Q: The target is a thioesterase domain-containing protein: MRLHVPTPLRWSDLDAYGHVNNARMLSLLEEARIQAFWVNEDGTAEHAVGASTAVLDATPGSATITLIARQEVEYLAPIPYQRLPLDIELWIGHMGGASLDVCYEVHSPAGVEPRTLYTRAVTTIVLVDASTERPRRMTDAEREAWEPYLGEPIEFRRR

The starting minibinder is: MRRYRAYIEEDDRVLAEAEFDADTKHAVFINRSPFGYGEDLLLLLDEIQNNEGDELVFDERELLEFYRNGRLEDFERNVRAVAKRIA

Predicted starting complex, target first:
């Protein structure tokens, strides 16, 4: 199953030609995964797109740190400014003991034709115990929350 | 072929690196530190693509000027960044 995270663009995301800057794309992907996997600042997930998947806590003093170990991105088409939010699809391509591969497909807004695929990406996240500073295993609750969203890994084009 | 590499190092240890293929628009980022360097590496990759030479090297002071916001201010050690064309 895939999560659909509507992700609005801001003027600060754009280059001088009105297209999303490649560096800003990483920030948009981060925002999408935060909405999918992190609870709100008040500890609730009621407004989260992925209320069943939002089980990570990013509040100050949290017992878990998340590290981005690796990212792989294909910028398939330039993303023009548009008022409607991008439709960012997220799923999990692989779930390890202490890590997960978050897969993304960045699409034109829901309901807009033609449907365009702008970007494909994978982010490898490692869960780290804040007190030991070492990788920690996923909890049973985290695995149960994320397992329904396991899917095929992205195969990037090779040169 | 237009391929580029950027990396950030401290005392000759690579903290984070990226490669970008400008023809296929494919990028890979690898991070070996507790800090995220993804946007920094992309900025460096963009800079080397616009450079007439094959390599750019930035020391700590040059990095602070380059980013203007001092994202690398937390490094109190010999940190530098390199961007280069590799194909």
């Amino acid at each position: 199953m895939r999560l659909h995270v509507p992700t609005p663009l801001r003027w600060s995301d754009l280059d001088a030609y009105g297209h999303v800057n490649n560096a800003r794309m990483l920030s948009l992907l981060e925002e999408a995964r935060i909405q999918a996997f992190w609870v709100n600042e008040d500890g609730t997930a009621e407004h989260a797109v992925g209320a069943s998947t939002a089980v990570l806590d990013a509040t100050p003093g949290s017992a878990t740190i998340t590290l981005i170990a690796r990212q792989e991105v294909e910028y398939l088409a330039p993303i023009p400014y548009q008022r409607l939010p991008l439709d960012i699809e997220l799923w999990i391509g692989h779930m390890g003991g202490a890590s997960l591969d978050v897969c993304y497909e960045v699409h034109s807004p829901a309901g807009v034709e033609p449907r365009t695929l702008y970007t494909r990406a994978v982010t490898t996240i490692v869960l780290v115990d804040a007190s030991t500073e070492r990788p920690r295993r996923m909890t049973d609750a985290e695995r149960e929350a994320w397992e329904p969203y396991l899917g095929e890994p992205i195969e990037f084009r090779r040169r | 072929m237009r391929r580029y590499r950027a990396y950030i190092e401290e005392d000759d240890r690579v903290l984070a690196e990226a490669e970008f293929d400008a023809d296929t628009k494919h990028a890979v980022f690898i991070n070996r530190s507790p800090f995220g360097y993804g946007e920094d590496l992309l900025l460096l990759l963009d800079e080397i693509q616009n450079n007439e030479g094959d390599e750019l090297v930035f020391d700590e002071r040059e990095l602070l000027e380059f980013y203007r916001n001092g994202r690398l201010e937390d490094f109190e050690r010999n940190v530098r960044a390199v961007a280069k064309r590799i194909a």

How does it sit?

A: The poses and outcomes here are computational estimates, and nothing has been measured. The binder's third strand pairs with a target strand: K25, A27, F29 and N31 make backbone hydrogen bonds to target Y75, V73, Q71 and A69, respectively. On the binder's first helix, E39 and L42 cover the target patch around A23.

Q: The first step is P34R, at a binder loop proline that grazes target L67. What happens?

A: Predicted binding is stronger, and this becomes the incumbent, the design that further mutations build on. The arginine also just grazes L67, so the contacts leave the gain unexplained.

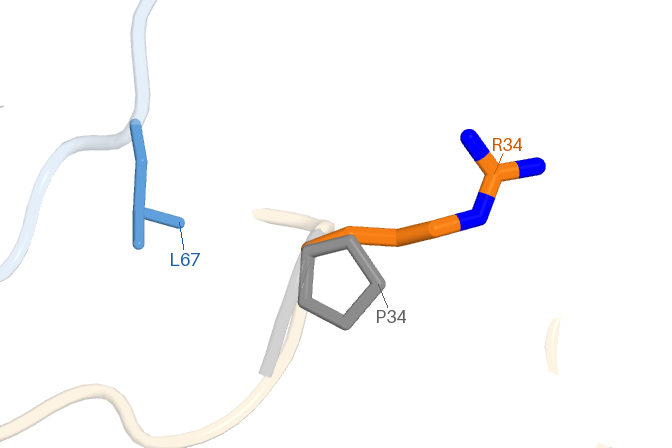
P34R beside target L67, with the old side chain gray, the new one orange and the target blue. The close-ups each come from a single predicted structure, whose polar contacts are dashed; the description keeps to bonds found in a majority of the models.

Q: What about K25F, V28E and F29Q? These strand residues lie against target Y75, E72, and L26 and Q71, respectively.

A: The variant is far less likely to bind, by the model, and has no reliable pose. Losing the F29 ring or placing an acid beside target E72 could be responsible.

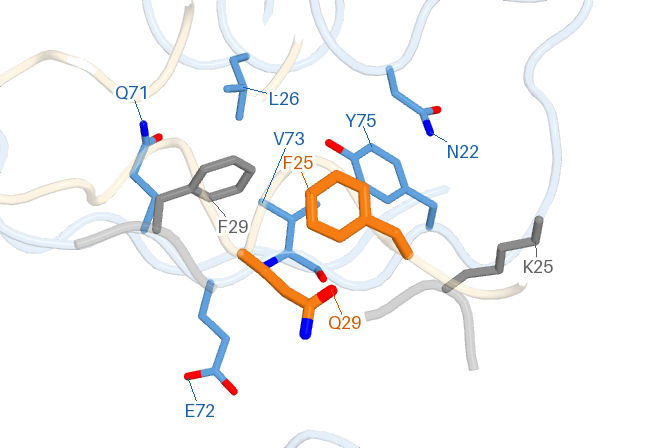
F29Q and K25F overlaid on the earlier pose, near target L26, Q71 and Y75.

Q: Next come K25W, V28W and L42Y, where the binder touches target Y75, E72, and A23 and L26.

A: Predicted binding is much weaker, with no dependable pose. Three large rings may crowd the interface, though none can be blamed individually.

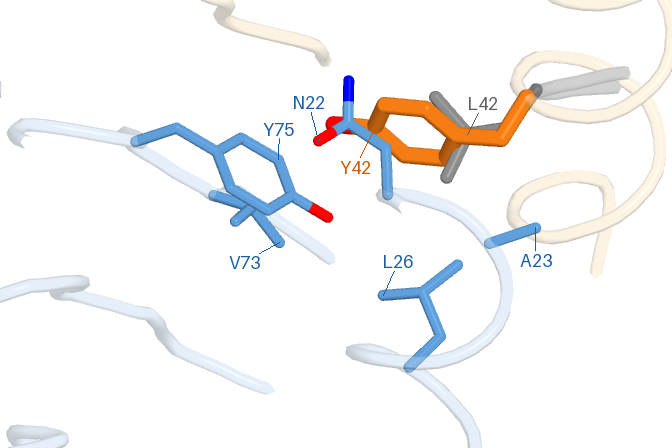
L42Y among target N22, A23, L26, V73 and Y75.

Q: And L42V alone, at that helix leucine resting on target A23 and L26?

A: It is a better predicted binder and becomes the incumbent. Valine packs against target N22 and A23 and gives up L26. It may seat the helix more comfortably, but the contacts give no clear reason.

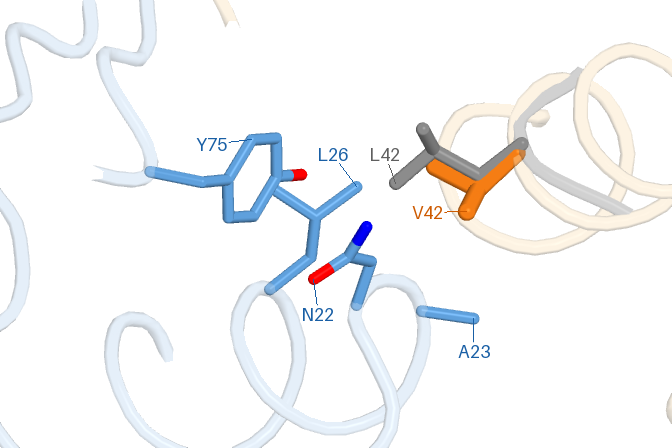
L42V near target N22, A23, L26 and Y75.

Q: How about A27H, E39F and L43M? A27 pairs with target V73, E39 hydrogen-bonds to target S27, and both E39 and L43 touch target A23.

A: Together they are expected to reduce affinity sharply, and no convincing pose emerges. Histidine may crowd the paired strands, and phenylalanine cannot replace the glutamate's hydrogen bond.

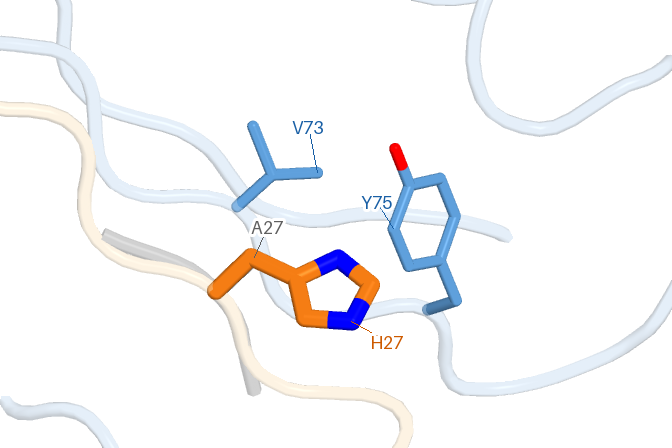
A27H beside target V73 and Y75.

Q: Take K25R, A27I and L43M, at residues meeting target Y75, V73 and A23.

A: This variant is predicted to bind far worse. Yet the strand bonds survive, I27 packs on target V73, and binder E39 and D46 gain contacts with target L26 and N22. M43 only brushes A23, but the contacts hardly account for so large a drop.

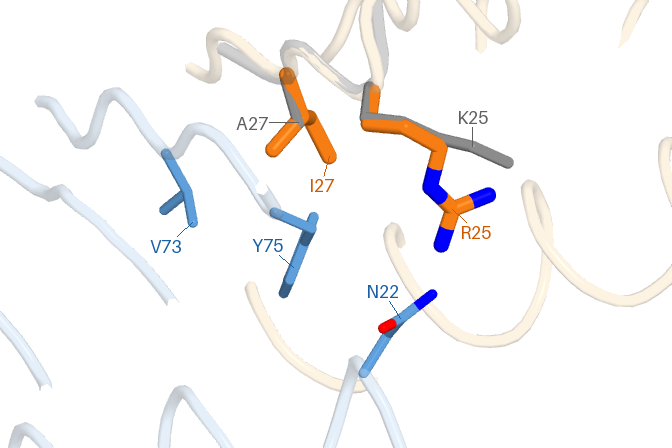
K25R and A27I near target N22, V73 and Y75.

Q: What does A27G do, at the alanine whose backbone bonds to target V73?

A: It gives a much poorer predicted binder, without a trustworthy pose. Glycine can form the same backbone bonds, but its flexibility probably loosens the strand.

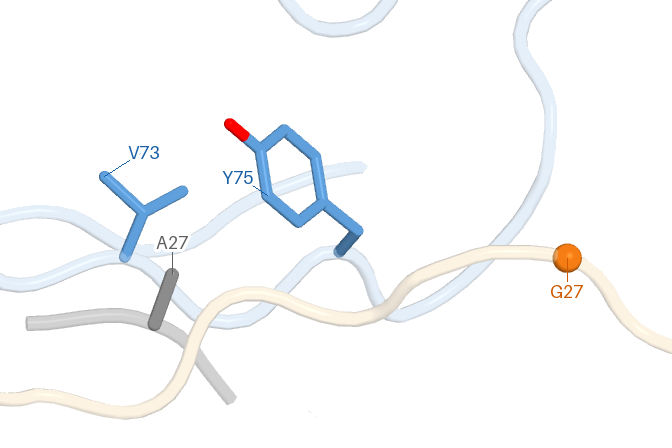
A27G overlaid on the earlier pose, beside target V73 and Y75.

Q: And T24W, at a binder loop residue with no consistent target contact?

A: Predicted binding is far weaker, and the pose is uncertain. No lost contact explains it; tryptophan may disturb the turn leading into the pairing strand.

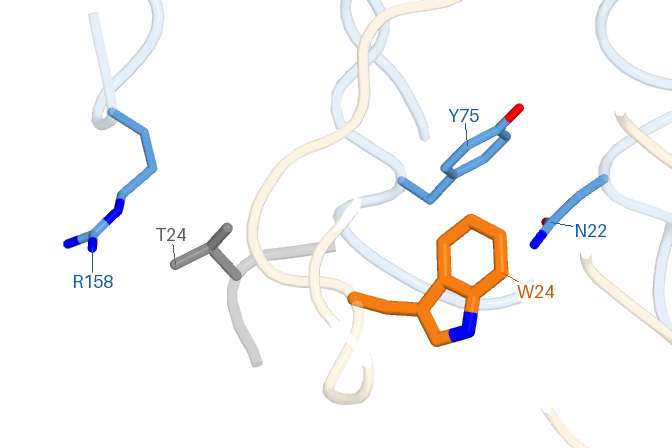
T24W overlaid on the earlier pose, near target N22, Y75 and R158.

Q: In the incumbent, binder R34 now forms a salt bridge with target E133. What about R34K?

A: Predicted binding is about the same, so R34 stays. Lysine keeps the bridge, suggesting that either positive side chain serves, and binder F20 picks up contact with target Y75.

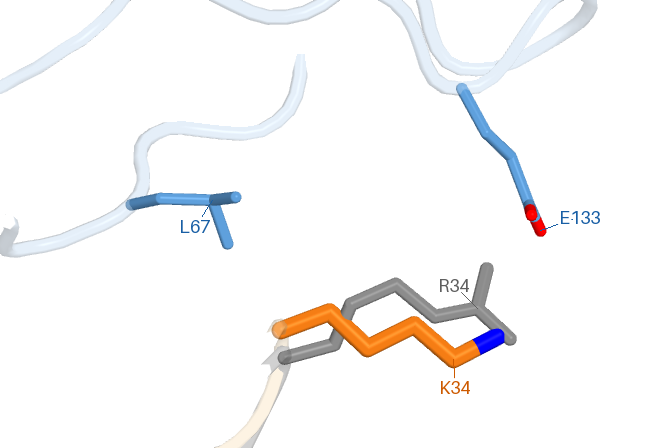
R34K near target L67 and E133.

Q: Consider K25Q, N31L and E39P. K25 lies on target Y75, N31 bonds to the backbone of target I68 and A69, and E39 bonds to target S27.

A: The combination is much less likely to bind, by the model, and finds no reliable pose. Leucine and proline lack side-chain hydrogen bonding, and proline may also distort the helix.

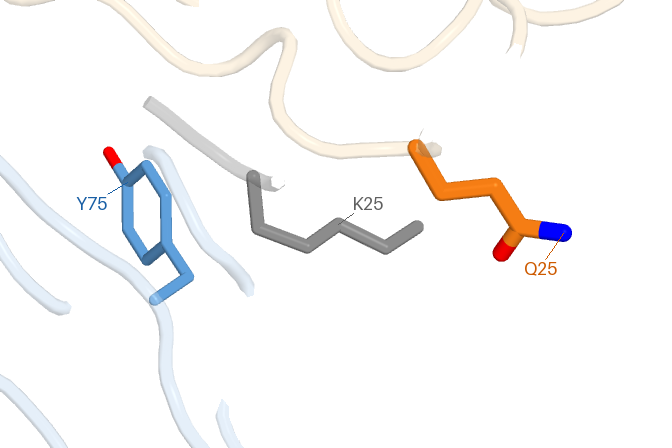
K25Q overlaid on the earlier pose, beside target Y75.

Q: What of A27E, again opposite target V73?

A: It is expected to reduce affinity greatly, leaving the pose unresolved. A long, charged side chain probably fits badly here. With the glycine result, this suggests a site suited to alanine's small methyl group.

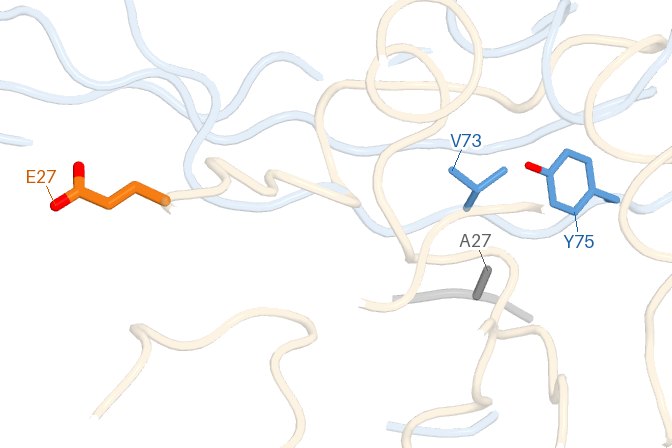
A27E overlaid on the earlier pose, near target V73 and Y75.

Q: Next are I30M, G38S and L43I. I30 rests on target R70, G38 skims target L26, and L43 touches target A23.

A: Predicted affinity is essentially unchanged, and the incumbent stands. M30 keeps its contact and S38 hydrogen-bonds to target Q71, but I43 only grazes A23 and the bridge from R34 to target E133 disappears. Gains and losses may cancel.

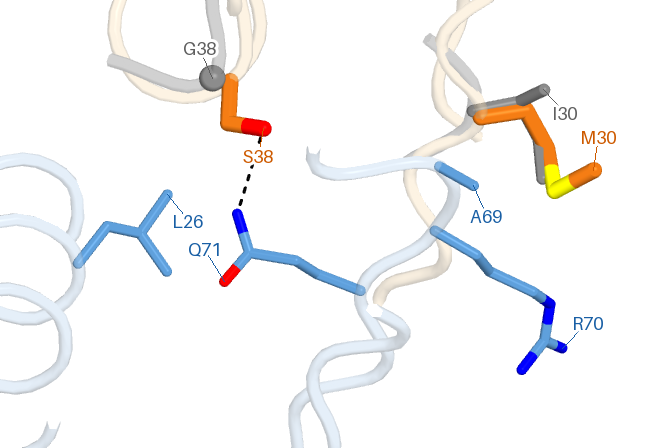
I30M and G38S near target L26, A69, R70 and Q71.

Q: What about K25Q, G36D and G38S? K25 pairs with target Y75, the loop's G36 has no steady partner, and G38 is just within reach of target L26.

A: This design is predicted to bind better and becomes the incumbent. Q25 preserves the pairing, D36 packs on target I68, and S38 bonds to target Q71. Binder E39 reaches target L26 but also nears the like-charged E30. Replacing two glycines may steady the start of the helix, though no single mutation earns the credit.

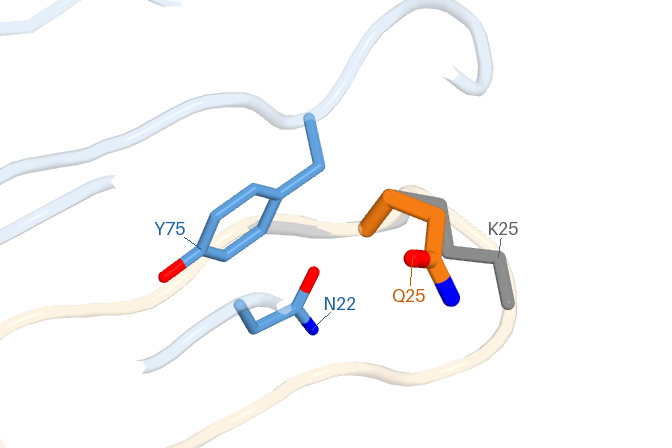
K25Q beside target N22 and Y75.

Q: And F20S, D36E and S38D? Those binder residues meet target Y75, I68 and Q71, respectively.

A: The result is a far poorer predicted binder. D38 still bonds to Q71, but S20 loses Y75, and E36 sits near target E30, while binder E39 no longer does. Lost aromatic packing and repulsion between acids are both plausible causes.

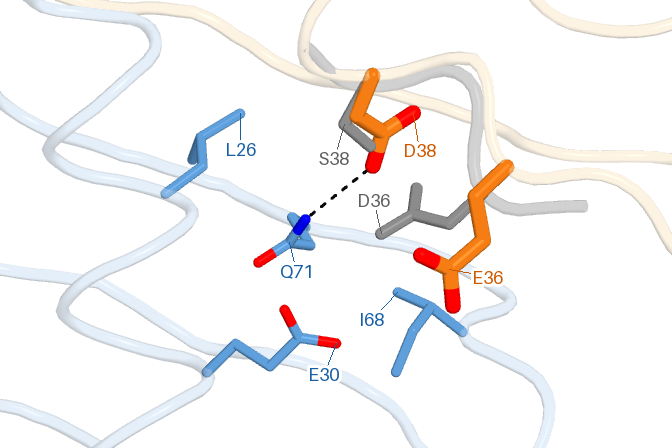
S38D and D36E near target L26, E30, I68 and Q71.

Q: How does N31M fare, where asparagine bonds to the backbone of target I68 and pairs with A69?

A: Predicted binding is much weaker. Methionine packs on both and keeps the pairing, but loses the I68 hydrogen bond. The pose shifts, and binder H26 loses target E74 and R158. Asparagine's amide probably helps hold the strand in place.

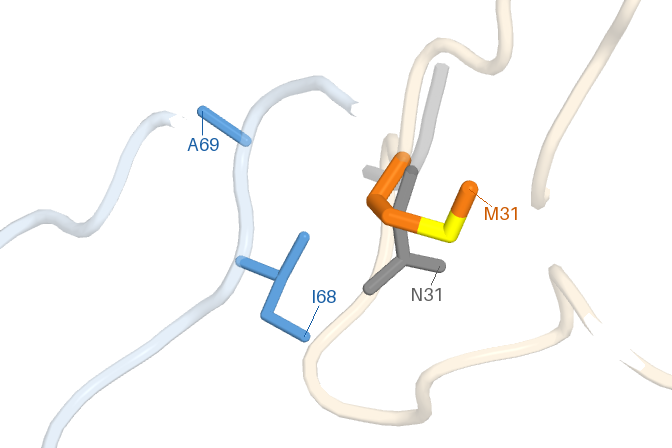
N31M beside target I68 and A69.

Q: And D36N, at the aspartate lying against target I68?

A: It is about as likely to bind, by the model, so D36 stays. Asparagine packs there too, suggesting that shape matters more than charge in this design.

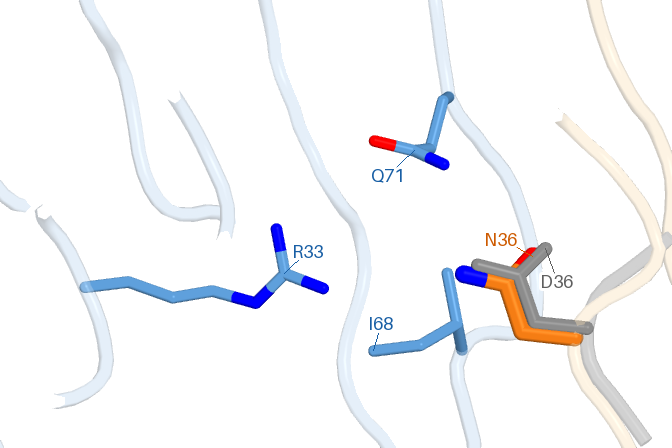
D36N near target R33, I68 and Q71.

Q: What about D40E, V42M and D46Q on the binder's helix? V42 touches target N22 and A23, while neither aspartate has a steady partner.

A: They are expected to enhance affinity and are kept. M42 contacts target N22, A23, L26 and Y75, Q46 hydrogen-bonds to target N21, and E40 remains free. Binder D36 gains a salt bridge to target R33 and a bond to Q71, though it nears target E30 as binder E39 leaves E30 and L26. Flexible methionine may fill the patch more fully, but its share is not isolated.

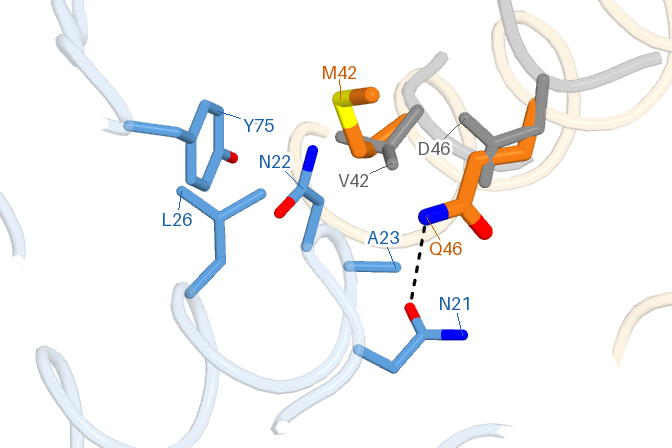
V42M and D46Q among target N21, N22, A23, L26 and Y75.

Q: Which design is best overall?

A: That one, carrying K25Q, P34R, G36D, G38S, D40E, L42M and D46Q relative to the start. It has a confidently modelled interface and is predicted to bind far better than the starting design: MRRYRAYIEEDDRVLAEAEFDADTQHAVFINRSRFDYSEELMLLLQEIQNNEGDELVFDERELLEFYRNGRLEDFERNVRAVAKRIA

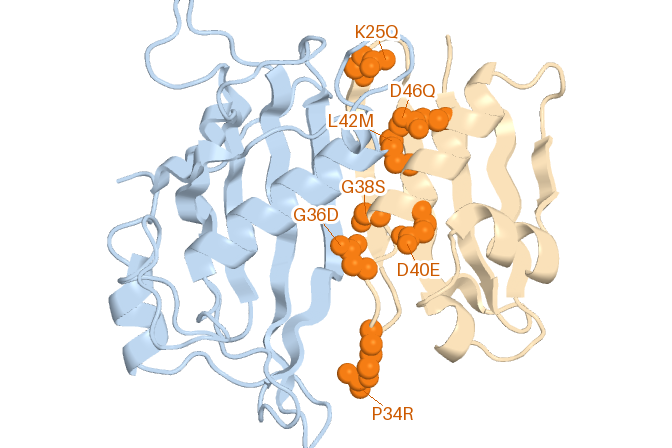
The final complex, with the target pale blue, the binder pale orange and the changed side chains as orange spheres.

Q: What does this target want from a binder?

A: The predictions favor a strand paired with target A69 through Y75, with alanine at binder position 27 and a hydrogen-bonding asparagine at 31. The best design also retains binder H26 against target E72 and aromatic F20 and F29 against target Y75 and L26, though these are never tested alone.

Beside the strand, the predictions favor arginine or lysine at binder 34 near target E133, aspartate or asparagine at 36, and a nonaromatic hydrophobic residue at 42. Polar side chains at 38, 39 and 46 reach target Q71, S27 and N21. They disfavor glycine or glutamate at binder 27, tryptophan at 24 and methionine at 31. Less certainly, they argue against adding several bulky rings at once or extending acids toward target E30 and E72.